# A minibinder against a cyanobacterial pterin-4-alpha-carbinolamine dehydratase

The binder covered a helix, a neighboring strand edge and the adjoining loops of its target, a putative pterin-4-alpha-carbinolamine dehydratase from Cyanophyceae. All structures and effects on binding described here were predicted by a model, and none was measured at the bench.

Target sequence: MSNLLTEIEIQEQAKLINGWTIELDKLILIRKFNDFIQAIDFVNKLVEPSEAIEHHPDIEISYNRVRICLTTHDAGGLTQKDFDLARSISKIS

Starting binder, 89 residues: SERERLAAEYLREAEEELAAGGSSPEAREAREKLKKLEKSKGSFSKPREFDFSFPRGFRIRISYDPDQSGESVLFYAVLLVLRIALRLR

Predicted starting complex, target first:
């Protein structure tokens, strides 16, 4: 069961994930790669953790730049699943 | 280049997997999107966006800029994204 996190819970969870920013109840990560192929390879690596957590990101790919946006649409904001997925994504090199 | 050769090899493998994917709704949708993309070949002279929605809310947008990459790299990227449909089923 995923419930909206409070502002305090969000601040505490954000300390555990470096590189992510919070914008309008969304977690944003921007990664840059050497070329388009490496960016796509990274996106393909997101499939397994997203399936394991049963939570899936919104992804934008612009050549070598990947923008990952996490939010829980049905809850209208950030839940624990957003942060669980963010931590898993942060471990992908 | 070696990257372009690998891209062409992955394109062929992805096309074969999509063709062999059979009856799954995801594979059929991916094949239909590939056919539409191929019909538009040669017409991507301006920036464009391609949106893909997969089961369970997996959503991917590709922002294509012809000044940064050619159409063959775009087709390869789209096919790799569409190949995700086979990994979900």
């Amino acid at each position: 069961m995923s419930n909206l996190l409070t502002e305090i819970e969000i601040q505490e969870q954000a300390k555990l994930i470096n590189g992510w920013t919070i914008e309008l109840d969304k977690l944003i990560l921007i990664r840059k790669f050497n070329d388009f192929i490496q960016a796509i390879d990274f996106v393909n690596k997101l499939v397994e953790p997203s399936e394991a957590i049963e939570h899936h990101p919104d992804i934008e790919i612009s050549y070598n730049r990947v923008r990952i946006c996490l939010t829980t649409h049905d809850a209208g904001g950030l839940t624990q699943k957003d942060f669980d997925l963010a931590r898993s994504i942060s471990k992908i090199s | 280049s070696e990257r372009e050769r690998l891209a062409a090899e992955y394109l062929r493998e992805a096309e074969e997997e999509l063709a062999a994917g059979g009856s799954s709704p995801e594979a059929r949708e991916a094949r239909e999107k590939l056919k539409k993309l191929e019909k538009s070949k040669g017409s991507f002279s301006k920036p464009r966006e391609f949106d893909f929605s997969f089961p369970r809310g997996f959503r991917i947008r590709i922002s294509y800029d012809p000044d940064q990459s050619g159409e063959s790299v775009l087709f390869y990227a789209v096919l790799l994204v569409l190949r995700i449909a086979l990994r979900l089923r």

The binder's second strand paired with the target strand, its third helix lay against the target helix, and its first helix reached one end of the site. Each variant was built on the parent, the best design up to that point. Residues below belong to the binder unless marked as the target's.

## Around target Phe36 and Ile37

Arg3, in the first helix, formed a salt bridge with target Asp35 and rested on target Ile37. Changing Arg3 to Phe left the prediction about level, and the parent stayed. The ring kept the contact with target Ile37 but could not form the salt bridge, which therefore seemed dispensable.

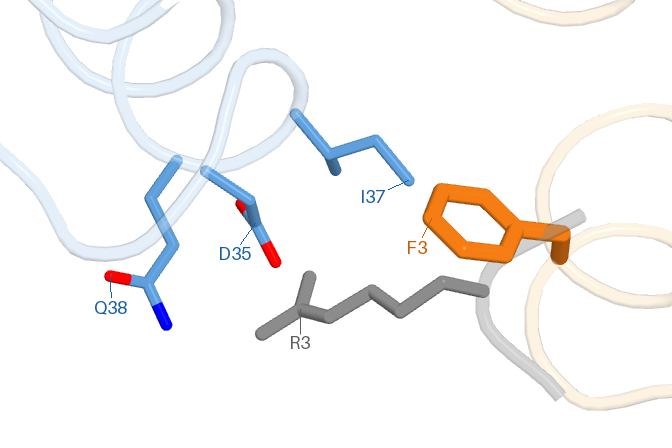
Arg3 to Phe beside target Asp35, Ile37 and Gln38, with the old side chain gray, the new one orange and target residues blue. Each close-up shows one of several predicted models, with close polar atoms joined by dashes; the text counts only contacts that most of the models share.

The next variant combined Tyr64 to Phe in the second strand with Val73 to Asp in the third helix. Tyr64 had no consistent partner, while Val73 touched target Phe36. The pair came out ahead in the prediction and became the parent. Both new residues met target Phe36, Tyr10 reached target Ile40, and Leu88 reached target Val47. Fuller packing around the target's ring may have helped, though neither change was tested alone.

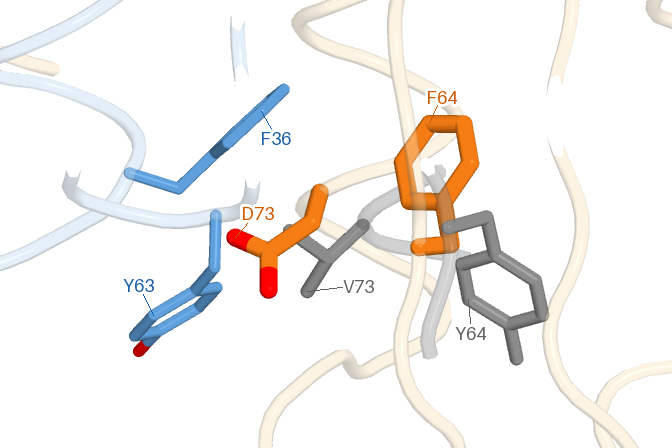
Val73 to Asp and Tyr64 to Phe near target Phe36 and Tyr63.

Leu6 to His and Tyr10 to Ile, in the first helix, came with Arg56 to Leu and Gly57 to Val, where a loop entered the second strand. Leu6 had touched target Gln38, and Tyr10 target Ile37 and Ile40. Arg56 had formed a salt bridge with target Glu51 and a backbone hydrogen bond with target His56, which Gly57 grazed. This variant was predicted to bind worse. Both helix positions lost their contacts, and Leu56 and Val57 only brushed target His56. Losses in either region could have been responsible.

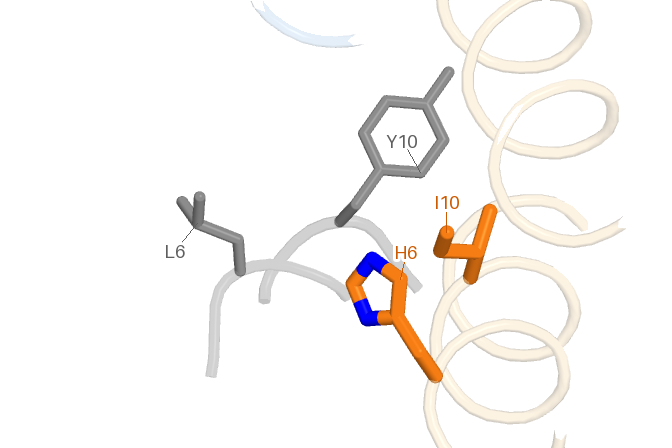
Tyr10 to Ile and Leu6 to His, with the old binder laid onto the new pose and no target residue near enough to draw.

Asp73 to Ser altered a side chain lying against target Phe36. The predicted effect was negative. Serine still touched that ring, but Ile60 lost target Ile61 and Arg87 lost a hydrogen bond to target Asn44. The local contacts did not explain the preference for aspartate, which was retained.

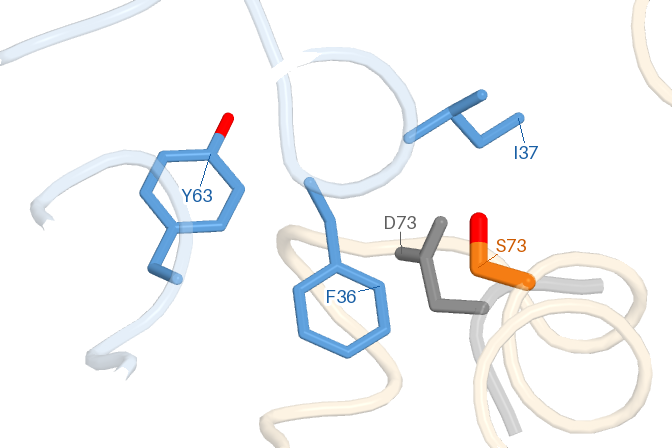
Asp73 to Ser near target Phe36, Ile37 and Tyr63.

## The paired strand and flanking helices

Arg3 to Thr, Arg56 to Asn, Arg59 to Leu and Phe64 to Glu were made together. The arginines had formed salt bridges with target Asp35, Glu51 and Asp58, respectively, and Phe64 had leaned on target Phe36. The combination was computed to be unfavorable. Thr3 and Asn56 substituted hydrogen bonds, Leu59 kept the backbone pairing but lost a hydrogen bond to target His73, and Glu64 found no partner. Poorer charge matching and lost aromatic packing were both plausible causes.

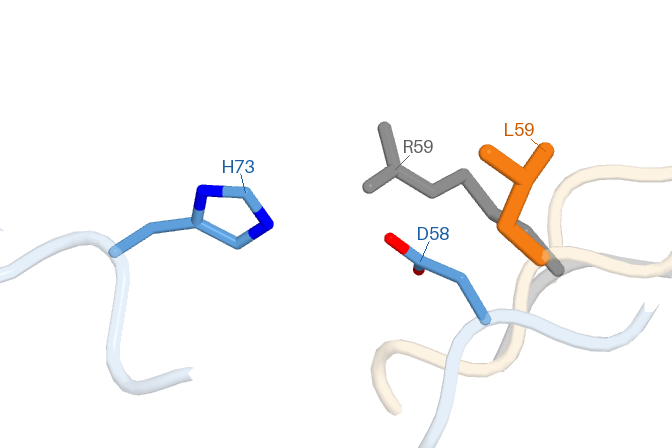
Arg59 to Leu beside target Asp58 and His73.

Ser63 to Asp, in the strand, accompanied Asp73 to Val, Leu80 to Ala and Arg87 to Ala in the third helix. Ser63 had paired through its backbone with target Ile61, and Asp73 had touched target Phe36. Leu80 had covered target Ile40, Val43 and Asn44, while Arg87 engaged target Asn44 and Val47. The variant fell far behind in the prediction. Val73 still met target Phe36, but the alanines hardly reached the target helix, and Asp63, although hydrogen-bonded to target Ser62, sat near the like charge of target Glu60. Lost packing and repulsion may have compounded each other.

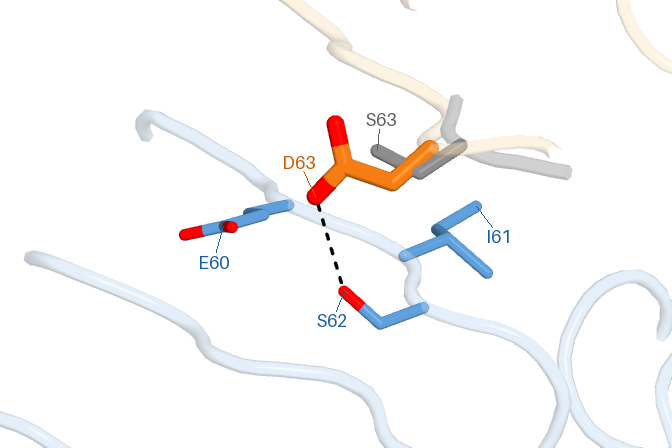
Ser63 to Asp opposite target Glu60, Ile61 and Ser62.

Arg3 to Phe was tried on the current parent, where the arginine again engaged target Asp35 and Ile37. Predicted binding was essentially unchanged, and the arginine stayed. This time the ring made no lasting contact, further suggesting that the position contributed little.

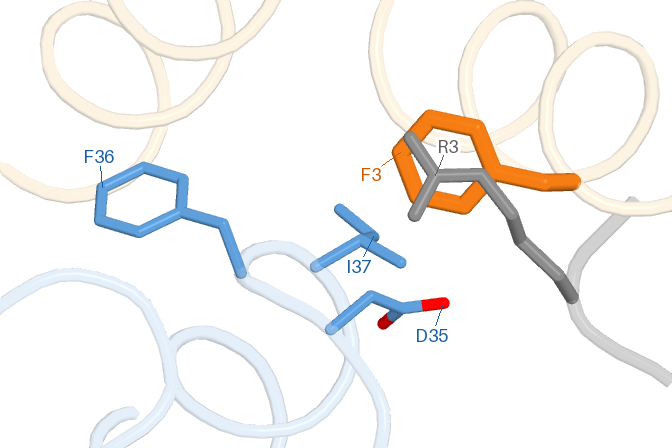
Arg3 to Phe near target Asp35, Phe36 and Ile37.

Arg3 to Phe then appeared with Leu6 to Ala, Ala7 to Phe and Asp73 to Val. Besides the contacts of Arg3, this involved Leu6 on target Gln38, Ala7 grazing target Ile37, and Asp73 on target Phe36. The set was predicted to bind worse. Phe3 touched target Ile37, Phe7 merely skimmed it, and Ala6 lost contact. Val73 met target Phe36 and Tyr63, but Ile62 and Phe64 both left target Phe36, a possible source of the penalty.

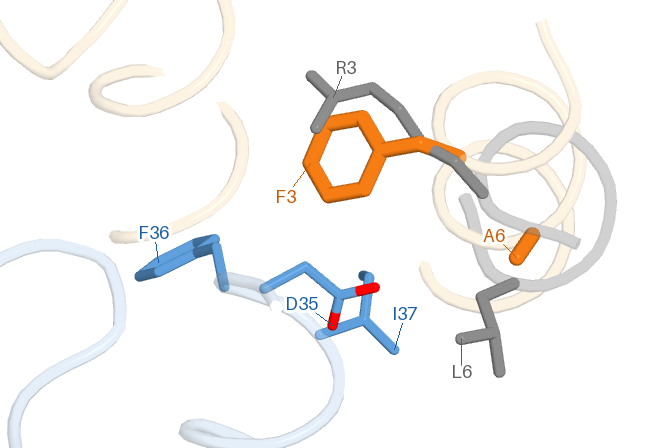
Arg3 to Phe and Leu6 to Ala near target Asp35, Phe36 and Ile37, with the old binder laid onto the new pose.

Phe58 to Gln, Arg59 to Leu and Arg61 to Ile rewrote much of the strand, alongside Arg83 to Ser in the third helix. Phe58 had nestled among target Val47, His56 and Ile59. Arg59 and Arg61 had paired with the target strand beside its Asp58 and Glu60, while Arg83 brushed target Asn44. The predicted effect was strongly negative. The binder could not be placed reliably, so new contacts could not be read. Removing an aromatic anchor together with positive charges facing an acidic strand may have undermined docking.

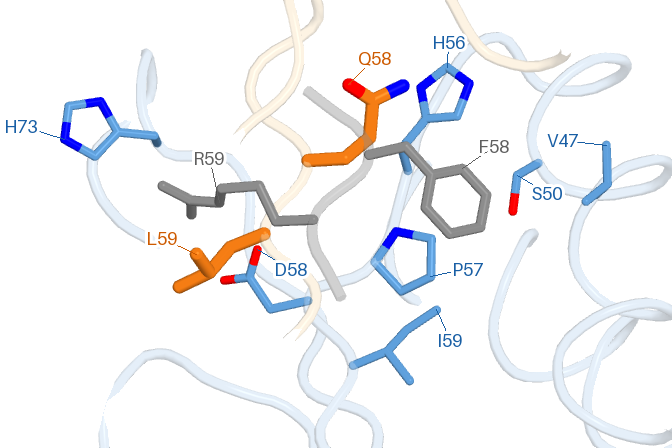
Phe58 to Gln and Arg59 to Leu, with target residues including Val47, His56, Asp58 and Ile59.

Val78 to Gln changed a third-helix residue with no regular target partner. It was computed to be favorable and was carried forward. Gln78 had no partner either. Elsewhere, Ala7 settled on target Ile37 and Asp65 on target Tyr63, while Arg3 lost its salt bridge and Glu13 approached the like-charged target Asp41. These mixed shifts gave no clear explanation, and the effect was presumably indirect.

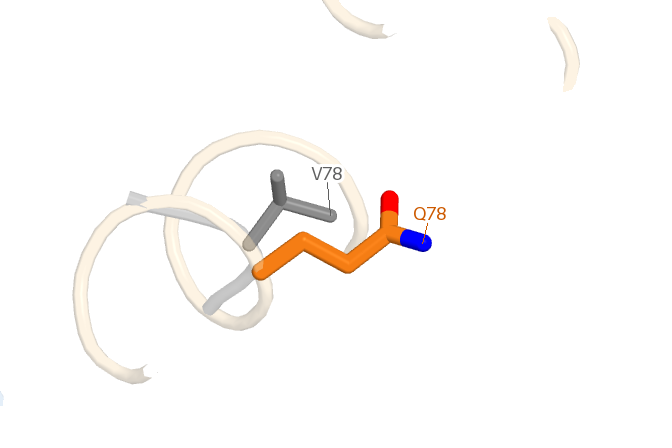
Val78 to Gln, with no target residue near enough to draw.

## Between target Phe36 and Tyr63

Arg3 to Phe was joined by Ile62 to Trp in the strand, and by Gln68 to Leu and Ser69 to Trp in the following loop. Arg3 had touched target Asp35, and Ile62 target Phe36 and Ile61. Gln68 had made a backbone hydrogen bond with target Tyr63, which Ser69 grazed. This variant came out behind in the prediction. Trp62 added target Ile40, and Trp69 lay on target Phe36 and Tyr63, but the backbone bonds from positions 63 and 68 to target Tyr63 disappeared and Phe64 left target Phe36. The large rings may have crowded the existing fit.

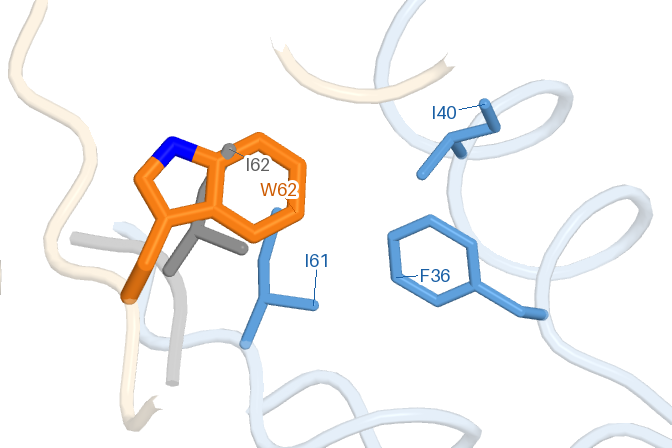
Ile62 to Trp among target Phe36, Ile40 and Ile61.

Ser69 to Asn changed only the loop residue that skimmed target Tyr63. The variant was predicted to bind better and became the parent. Asn69 rested against that tyrosine, perhaps because the longer amide could reach it while staying compatible with water. The backbone bonds to target Tyr63 vanished here too, so they appeared not to be essential.

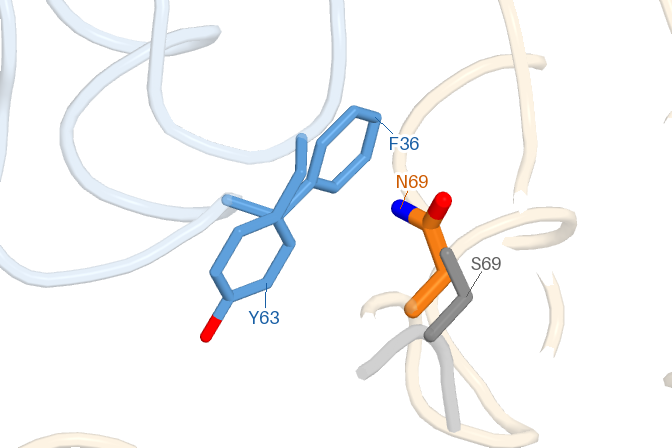
Ser69 to Asn near target Phe36 and Tyr63.

Ile62 to Met replaced the branched side chain touching target Phe36 and Ile61. The change was computed to be unfavorable. Methionine held target Ile61 but lost target Phe36, and Arg59 lost its salt bridge with target Asp58. Isoleucine, which favors strands, probably fitted this space better than a flexible chain did.

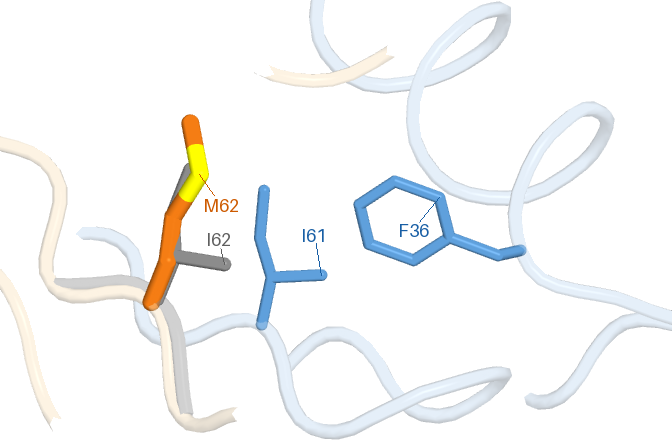
Ile62 to Met beside target Phe36 and Ile61.

Tyr76, in the third helix, lay on target Ile37. For Tyr76 to Arg, the predicted effect was negative. Arginine touched both target Phe36 and Ile37, but Leu6, Ala7 and Tyr10 each lost a contact. In this parent, the tyrosine may have helped to seat the first helix.

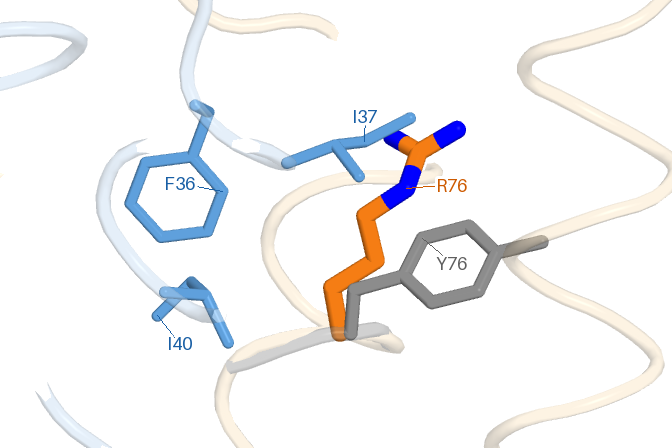
Tyr76 to Arg near target Phe36, Ile37 and Ile40.

## Around target Val47, Glu51 and His56

Arg56 to His, Gly57 to Met, Arg83 to Leu and Leu88 to Arg formed one variant. Arg56 had held target Glu51 and His56, and Leu88 had covered target Val47 and Glu51, while Gly57 and Arg83 made only glancing contacts. It was predicted to bind far worse. His56 and Met57 of the binder scarcely reached the target, and Leu83 and Arg88 made no stable contact. Losing a salt bridge and nonpolar cover on the same patch was a likely cause.

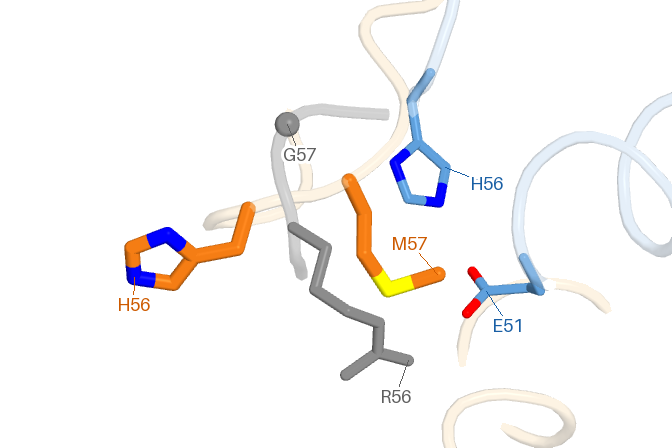
Arg56 to His and Gly57 to Met beside target Glu51 and His56.

Ala30 to Leu and Lys36 to Glu, at second-helix sites without target partners, came with Phe58 to Met and Tyr76 to Arg. Phe58 had touched target Val47, His56 and Ile59, and Tyr76 target Ile37. The variant came out ahead in the prediction, and all four changes entered the parent. Leu30 and Glu36 stayed off the interface, Met58 met target Val47, His56 and Pro57, and Arg76 met target Phe36 and Ile37. Arg59 gained a backbone hydrogen bond with target Pro57 and Arg87 a salt bridge with target Glu48, possibly outweighing contacts lost by the first helix. No single change could be credited, particularly as Arg76 alone had been unfavorable.

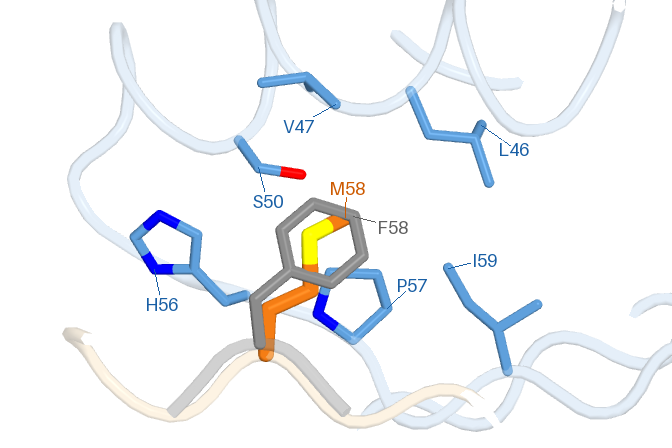
Phe58 to Met among target residues including Val47, His56, Pro57 and Ile59.

Leu88 to Phe enlarged the residue covering target Val47 and Glu51 at the end of the third helix. It was predicted to bind worse. The ring added target His56, but Met58 lost target Pro57, Leu80 lost target Val43, and Arg87 lost its bridge to target Glu48. The extra bulk seemed to unsettle its neighbors.

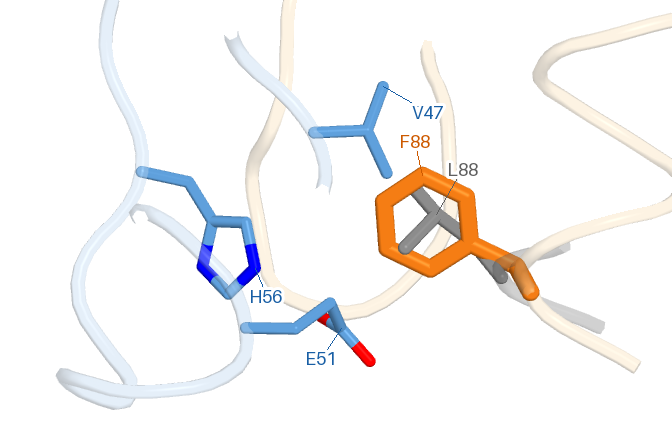
Leu88 to Phe near target Val47, Glu51 and His56.

## The strand center and adjoining loop

Ile60 to Trp and Arg61 to Met altered the middle of the strand. Ile60 had lain against target Ile59 and Ile61, and Arg61 had paired with their backbones. The pair was computed to be strongly unfavorable. Met61 preserved the pairing and touched target Glu60, while Trp60 exchanged target Ile61 for target Val43. The recently gained contacts with target Pro57 and Glu48 were lost. An oversized ring, a missing positive charge near target Glu60, or both could have been responsible.

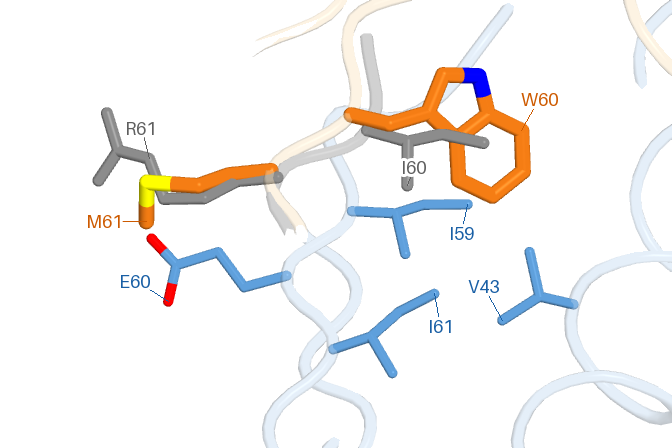
Arg61 to Met and Ile60 to Trp with target Val43, Ile59, Glu60 and Ile61.

Lys41 to Arg, at a second-helix site out of contact with the target, accompanied Gln68 to Arg, which altered a loop residue resting on target Tyr63. The predicted effect was neutral, and the parent was retained. Arg41 found no partner, while Arg68 kept target Tyr63 and added a hydrogen bond to target Asn64. A polar bond at the rim may have offered little over contact with water.

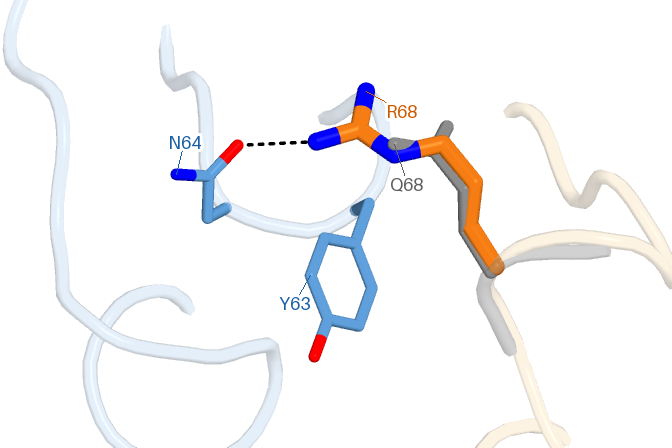
Gln68 to Arg beside target Tyr63 and Asn64.

## The whole interface

The best design carried Ala30 to Leu, Lys36 to Glu, Phe58 to Met, Tyr64 to Phe, Ser69 to Asn, Val73 to Asp, Tyr76 to Arg and Val78 to Gln. It was predicted to bind far better than the start, with a confidently modelled interface.

Final sequence: SERERLAAEYLREAEEELAAGGSSPEARELREKLKELEKSKGSFSKPREFDFSFPRGMRIRISFDPDQNGESDLFRAQLLVLRIALRLR

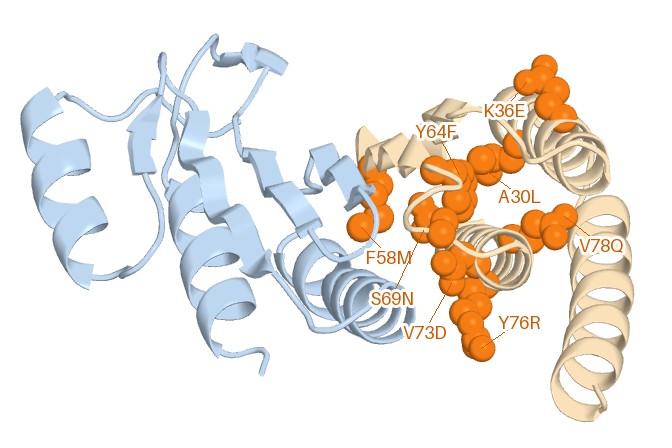
The final complex, with the target pale blue, the binder pale orange and side chains that differ from the start as orange spheres.

The predictions favored a binder strand whose backbone, at positions 59, 61 and 63, paired with target Pro57, Ile59 and Ile61. Its packing face was nonpolar, with Met or Phe at 58, Ile at 60 and 62, and Phe at 64. Alongside it, Leu80, Ile84 and Leu88 covered the target helix from its Ile40 to its Glu51. Arg56, Arg59 and Arg87 matched the acidic target residues Glu51, Asp58 and Glu48, although their support came from combined changes. Single changes favored Asn over Ser at 69, Asp over Ser at 73, and Gln over Val at 78.

The predictions disfavored Met at 62 and Phe at 88, as well as variants that put tryptophan into the strand, trimmed the third helix's contacts to alanine, removed the arginine at 56 or 59, or set an acid beside target Glu60. Changes at positions 3 and 68 could be tolerated, but an added contact did not by itself improve predicted binding.